# Editing a minibinder against a PilZ domain-containing protein

The target was a PilZ domain-containing protein from Uliginosibacterium.

Target sequence: MLDASDKEPDCSMLTQRERERRAALRRRIDWPLLVTRTTGELLACHAVDVSEEGLRLRSAHAFAPGSLLRLRLQIPGQGECILRSRVCYQVLESDSILTGVRFEQVPPQWGDWLRMAQRC

Starting binder: MSTLDPDGLSPAERRLVRKYMRRFSRFVRRNKADKKAISSPEEKRAFMRKMFAEWREIDAELQRERRRLR

Here is the predicted structure of the unmutated complex.
């Protein structure tokens, strides 16, 4: 298993400042979400942590690295958010499938929404 | 909202999805609590098999109901 810095989505090189910002905002969560595959299939998943750059989700189904997923996410206090993302890695654990994704686009207010949601 | 749904969901499908996501949220919370009480590796494996079967059934039922709306 990779350490925390190596397990961050490894889809791009980040500046030192950007890495620090990601670490400062990565929060443990337990948010339900729907994942849409390119086939149109909708799958229930839950996010176990989140940052400005991405999230990790648990699922009953595998998602291949490099895949594009659309995430339909309920943010406490802010409602539904839809994000495009790319699978960076997948870890097969004995009791779950953990998938790390990187967002390809976020709303300009994403960091503020994350901070507000964490106060709950 | 009047925004286009990027997954092509109708208003009826969005209501259906909302219903199933509430069910799924309860499912996740219940299983997290139940799993915490299991110390036996054998019992934990059995619990996880049951949990994944139920998880897949939630997904399958959503797809069936969605198809009825189309």
């Amino acid at each position: 298993m990779l350490d925390a810095s190596d397990k961050e989505p490894d889809c791009s090189m980040l500046t030192q400042r950007e890495r620090e910002r990601r670490a400062a905002l990565r929060r443990r969560i337990d948010w339900p979400l729907l994942v849409t595959r390119t086939t149109g299939e909708l799958l229930a998943c839950h996010a176990v942590d989140v940052s400005e750059e991405g999230l990790r989700l648990r699922s009953a189904h595998a998602f291949a690295p490099g895949s594009l997923l659309r995430l339909r996410l309920q943010i406490p206090g802010q409602g539904e958010c839809i994000l495009r993302s790319r699978v960076c890695y997948q870890v097969l654990e004995s009791d779950s499938i953990l998938t790390g994704v990187r967002f390809e686009q976020v709303p300009p207010q994403w960091g503020d929404w994350l901070r507000m949601a964490q106060r709950c | 909202m009047s925004t286009l749904d990027p997954d092509g969901l109708s208003p009826a499908e969005r209501r259906l999805v909302r219903k199933y996501m509430r069910r799924f949220s309860r499912f996740v919370r219940r299983n997290k609590a139940d799993k915490k009480a299991i110390s036996s590796p054998e019992e934990k494996r059995a619990f996880m098999r049951k949990m994944f079967a139920e998880w897949r059934e939630i997904d399958a039922e959503l797809q069936r109901e969605r198809r009825r709306l189309r």

All structures and outcomes described here were computed predictions, not laboratory measurements.

## 1. Q63E and R70Q

Following Q63E and R70Q, the target was predicted to be bound better than by the starting design. Binder Q63, in helix 2, had hydrogen-bonded to the backbone of target L42, whereas E63 made no lasting contact. Neither did the binder's terminal residue 70, before or after, so the contacts left the gain unexplained. This variant became the parent, the best design so far and the base for further edits.

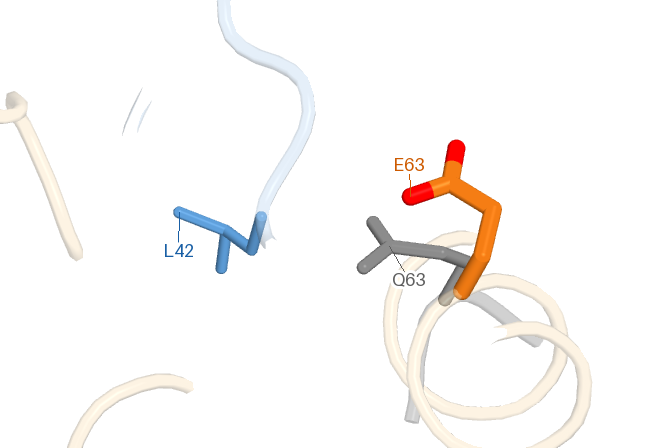
Q63E beside target L42, with the old side chain gray, the new one orange and the target blue. Each close-up shows one of several predicted models, with close polar atoms joined by dashes; the description keeps to bonds found in a majority of the models.

## 2. P6F and R45N

With P6F and R45N, the complex was expected to be far less stable. Binder P6, in the N-terminal loop, had rested against target I82, while binder R45 in helix 2 had no regular partner. The variant could not be placed reliably on the target. Losing proline's rigidity may have loosened the loop, but the edits were not tested separately. Both were dropped.

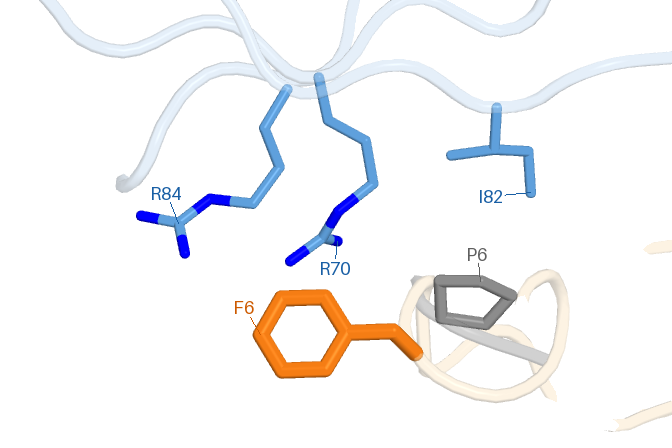
P6F with target R70, I82 and R84.

## 3. L9E and L62R

The L9E/L62R variant was a far worse predicted binder than the parent and was discarded. Binder L9 in the loop had grazed target L42 and R72, and binder L62 in helix 2 had grazed target L34 and L42. No dependable bound structure emerged, but charged groups plausibly suited this leucine patch poorly, since burying a charge strips it of water.

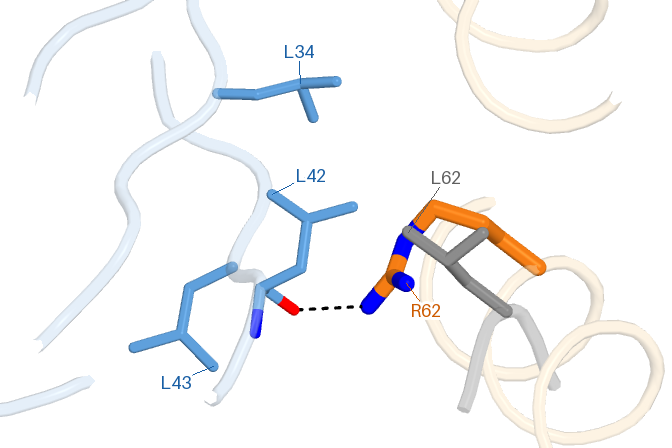
L62R with target L34, L42 and L43.

## 4. L9F and R56L

Set against the parent, the L9F/R56L variant showed inferior modelled binding. Glancing contacts became fuller ones: binder F9 lay against target L34, L42 and R72, and L56 in helix 2 against target A60 and H61. Meanwhile, binder F52 lost touch with target D95. Added packing was thus no guarantee of improvement, and neither edit was kept.

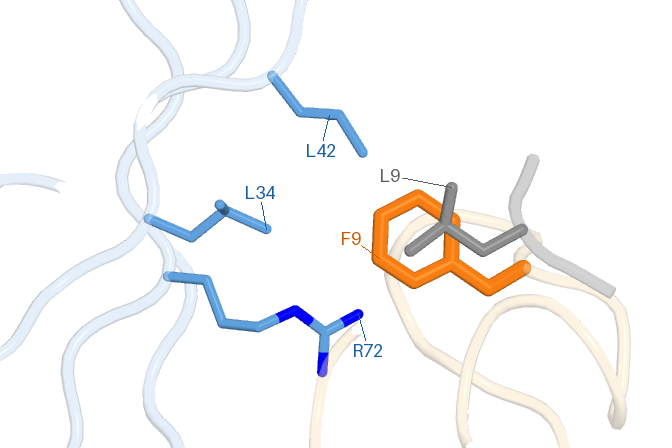
L9F with target L34, L42 and R72.

## 5. F24L and I38V

After F24L and I38V, the target was predicted to be bound far more weakly, so the parent stood. Binder F24 in helix 1 had covered target P32, A44, C45 and H46, while the smaller leucine reached only P32 and A44. Binder loop position 38 stayed out of the interface. Other contacts rearranged, and the salt bridge from binder D5 to target R72 disappeared, suggesting effects beyond the edited sites.

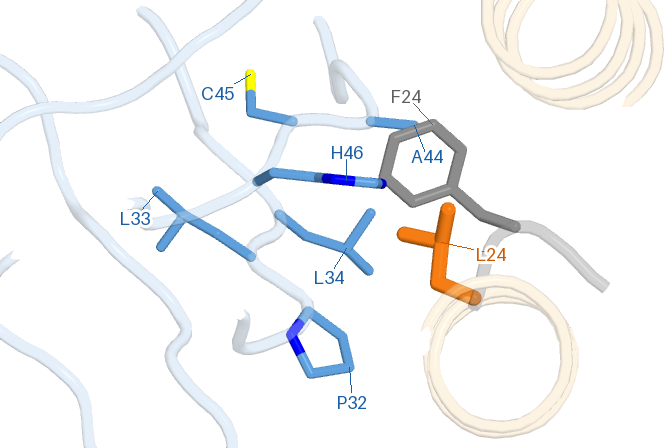
F24L with target P32, A44, C45 and H46.

## 6. P6V and F52Y

Once the binder acquired P6V and F52Y, the computed complex was less stable. In helix 2, Y52 preserved phenylalanine's contacts with target A60, D95 and S96 and added a hydrogen bond to S96. Binder V6, however, gave up proline's contact with target I82. That loss may have outweighed the new bond. Both edits were left behind.

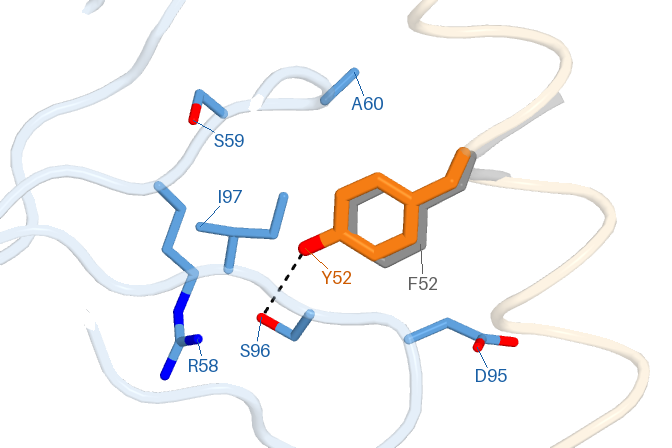
F52Y with target A60, D95 and S96.

## 7. F52V and L62W

The F52V/L62W variant was modelled as a much poorer binder and was set aside. Valine removed the ring that had lain against target A60, D95 and S96, while tryptophan added bulk where binder L62 had brushed target L34 and L42. Either could have spoiled the fit of helix 2, but the bound arrangement was too uncertain to tell.

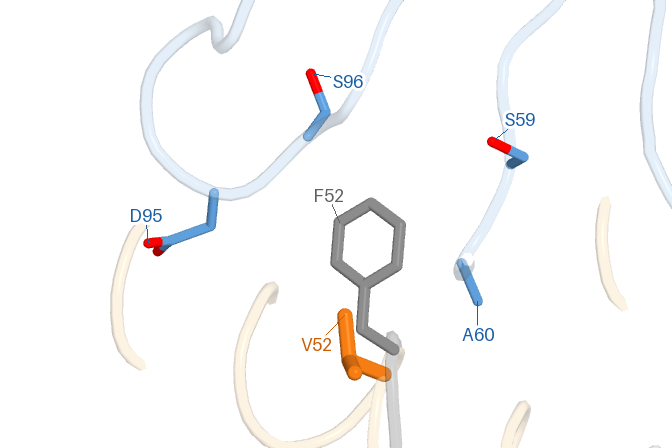
F52V laid onto the parent's pose, with target S59, A60, D95 and S96.

## 8. P6I and R66Y

Compared with the parent, the P6I/R66Y variant had greatly inferior predicted binding. Binder P6 had touched target I82, and R66 in helix 2 had leaned on target L42 while hydrogen-bonding to the backbone of target G40. Tyrosine may have been a poor substitute for that long, flexible donor, though the missing proline could also have mattered. No clear binding mode was found, and neither edit was retained.

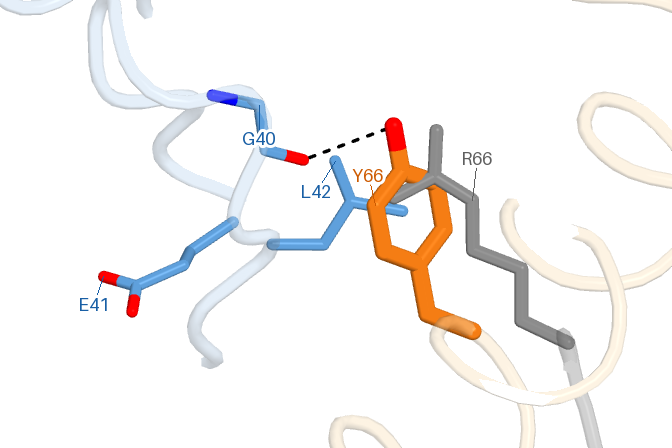
R66Y with target G40, E41 and L42.

## 9. D59Y and R66M

Following D59Y and R66M, the target was expected to be bound far worse. Binder D59 in helix 2 had sat against target L43 and H61, hydrogen-bonding to H61 and the backbone of target A44. Tyrosine probably could not copy that compact polar fit, and methionine lacked arginine's donors for the backbone of target G40. The variant had no trustworthy placement and was dropped.

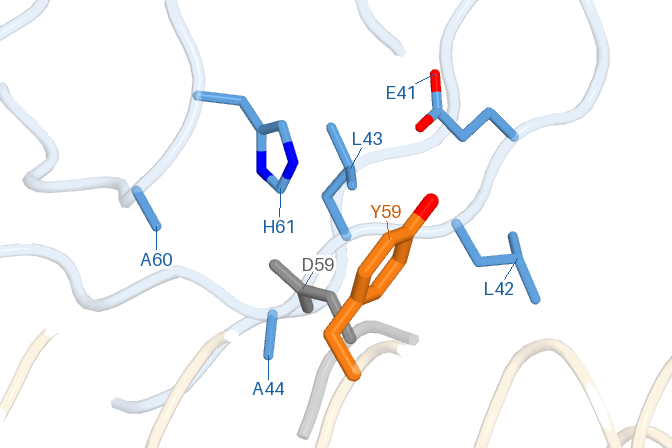
D59Y laid onto the parent's pose, with target L43, A44 and H61.

## 10. V28I and F52W

With V28I and F52W, the complex was predicted to be more stable. In helix 1, V28 had reached only target H46, whereas the longer isoleucine also met target D30 and P32. Binder W52 kept target D95 and S96 and exchanged A60 for R58 and S59.

Elsewhere, binder L9, M21 and R49 gained packing, while F24 and W55 lost some. The larger side chains seemed to fill the interface better, although neither could be credited alone. This variant became the parent.

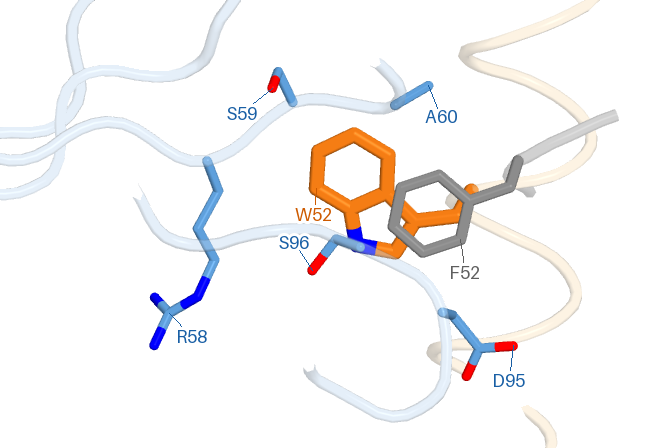
F52W with target R58, S59, A60, D95 and S96.

## 11. D7T and V17I

The D7T/V17I variant was computed to be a far worse binder than the new parent. Binder D7 had formed salt bridges with target R70 and R72 and a hydrogen bond with target T36. Neutral threonine merely rested on that R70. Although I17 in helix 1 added target L42 to its contact with L34, the binder shifted, and its D5 and P6 lost target R72 and I82, respectively. The loop had probably depended on the aspartate as an anchor. Neither edit was kept.

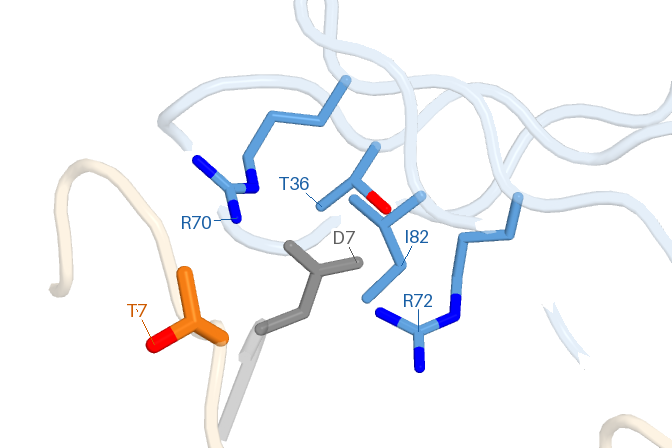
D7T with target T36, R70 and R72.

## 12. S39G and R66H

Set against the parent, the S39G/R66H variant showed far inferior modelled binding and was discarded. Binder H66 still touched target L42 but lost the hydrogen bond to the backbone of target G40, perhaps for lack of reach. Binder loop position 39 had no stable partner either way, though glycine could have added flexibility. Binder D5 and P6 again let go of target R72 and I82.

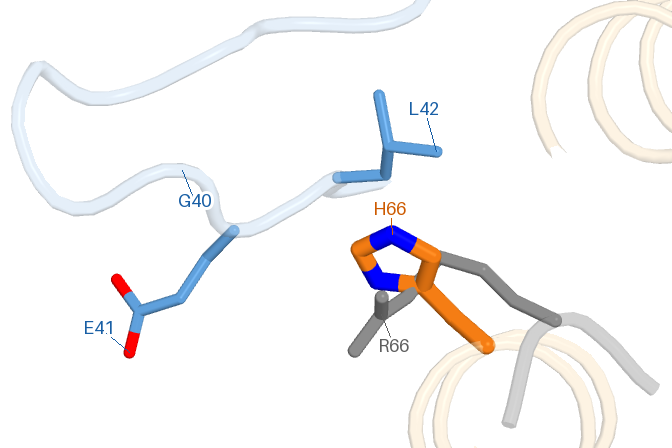
R66H with target G40, E41 and L42.

## 13. K35I and W52D

After K35I and W52D, the target was predicted to be bound much less well. Binder K35 in helix 1 had no persistent contact, but W52 had spanned target R58, S59, D95 and S96. Aspartate removed that broad surface and may have repelled target D95, although no reliable complex was obtained to show it. The parent was unchanged.

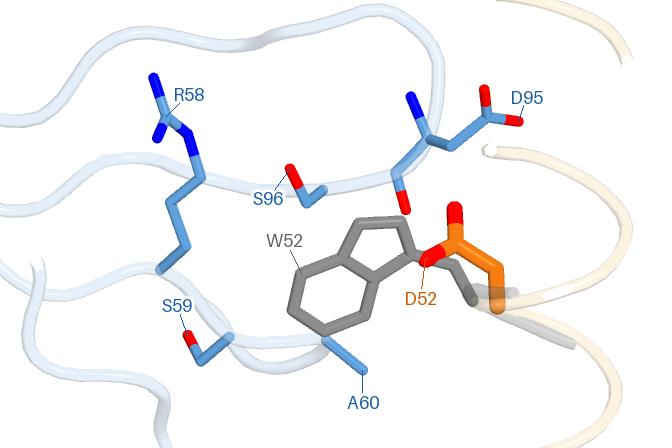
W52D laid onto the parent's pose, with target R58, S59, D95 and S96.

## 14. F24Y and R45G

Once the binder acquired F24Y and R45G, the complex was expected to be far less stable. Binder F24 had rested on target A44, and binder R45 had only skimmed target D95. The variant's position was unresolved, but a buried hydroxyl or a glycine weakening helix 2 could each have been costly. Both edits were dropped.

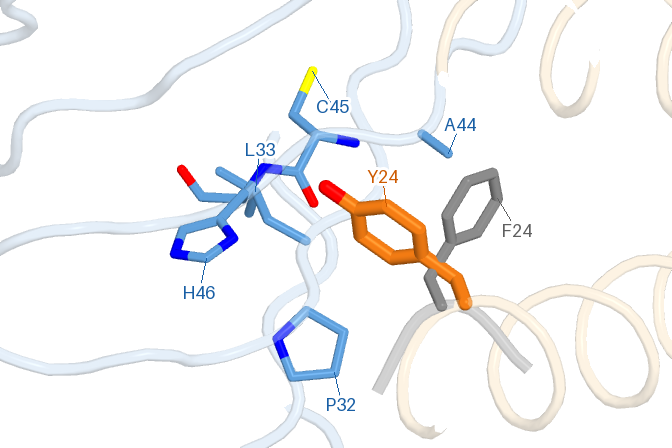
F24Y with target P32, A44, C45 and H46.

## 15. S25D and R45Y

The S25D/R45Y variant was a much weaker predicted binder and was not retained. Binder S25 in helix 1 had sat against target P32, where aspartate may have been too large or too close to target D30. Tyrosine also removed a positive charge near target D95. Without a credible bound structure, both explanations remained tentative.

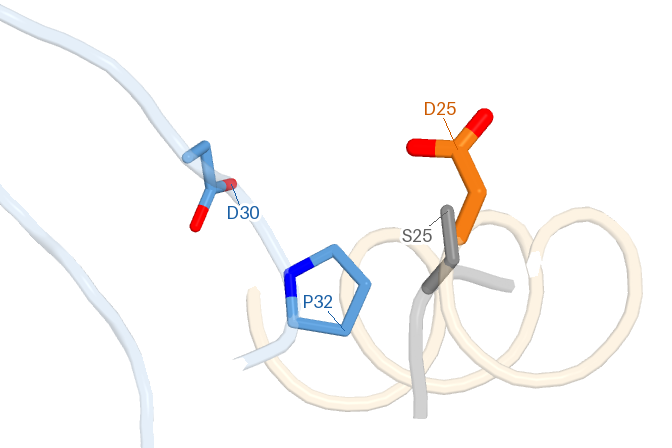
S25D with target D30 and P32.

## 16. F24V and L62T

Compared with the parent, the F24V/L62T variant had far inferior computed binding. Binder F24 had met target A44, and binder L62 had lightly touched target L34 and L42. Both replacements were shorter and branched near the backbone, which may have cost nonpolar contact and helix stability. The variant found no well-defined placement and was set aside.

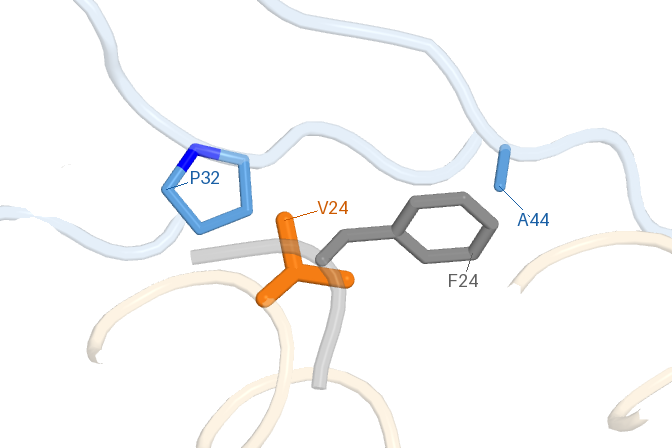
F24V with target P32 and A44.

## 17. M21L and F24L

Following M21L and F24L, the target was predicted to be bound better than by the parent, and both edits were kept. In helix 1, L21 preserved methionine's contacts with target P32, L33, L34 and L73, while L24 touched target P32 as well as A44. Binder V17, D59 and L62 gained packing against target L42, A44 and L34, respectively.

F24L had fared far worse in variant 5, alongside I38V and before I28 and W52 arrived. Its value may have depended on its neighbours, but it was never tested alone.

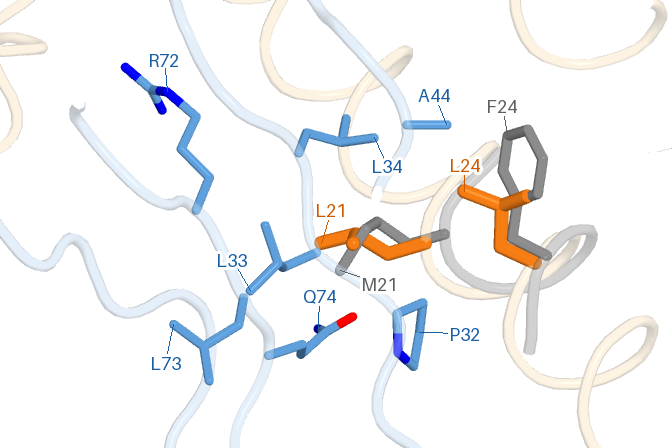
M21L and F24L with target P32, L33, L34, A44 and L73.

## What the target wanted from a binder

Variant 17 was the best design overall, with far better predicted binding than the start. It carried M21L, F24L, V28I, F52W, Q63E and R70Q.

Final binder: MSTLDPDGLSPAERRLVRKYLRRLSRFIRRNKADKKAISSPEEKRAFMRKMWAEWREIDAELERERRRLQ

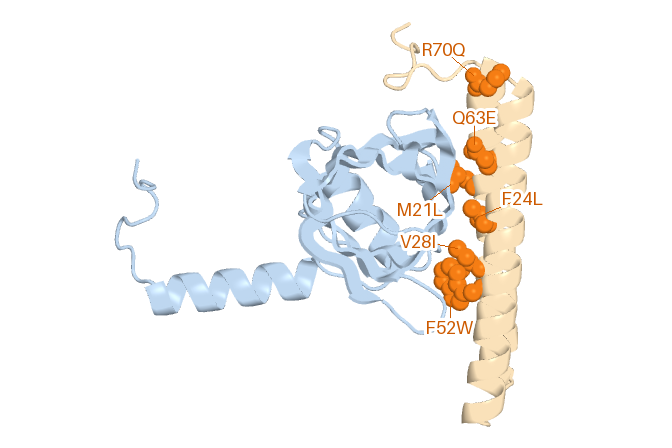
The final complex, with the target pale blue, the binder pale orange and side chains that differ from the start as orange spheres.

The predictions favored an aliphatic face on helix 1, with binder V17, L21, L24 and I28 covering the target strands around P32, L34, A44 and H46. On helix 2, they favored large aromatics: W52 against target R58, S59, D95 and S96, and the unedited W55 against target A44 to H46.

The favored designs also kept their polar anchors. Binder W55 and D59 hydrogen-bonded to the backbone of target A44, and binder R66 to that of target G40. In the loop, acidic D5 and D7 paired with the target's R70/R72 patch, while binder P6 rested on target I82.

Because edits came in pairs, individual blame remained uncertain. Still, the predictions disfavored variants that replaced binder P6, D7, D59 or R66, shrank position 52, put tyrosine or valine at 24, or introduced charge at 9, 25 or 62.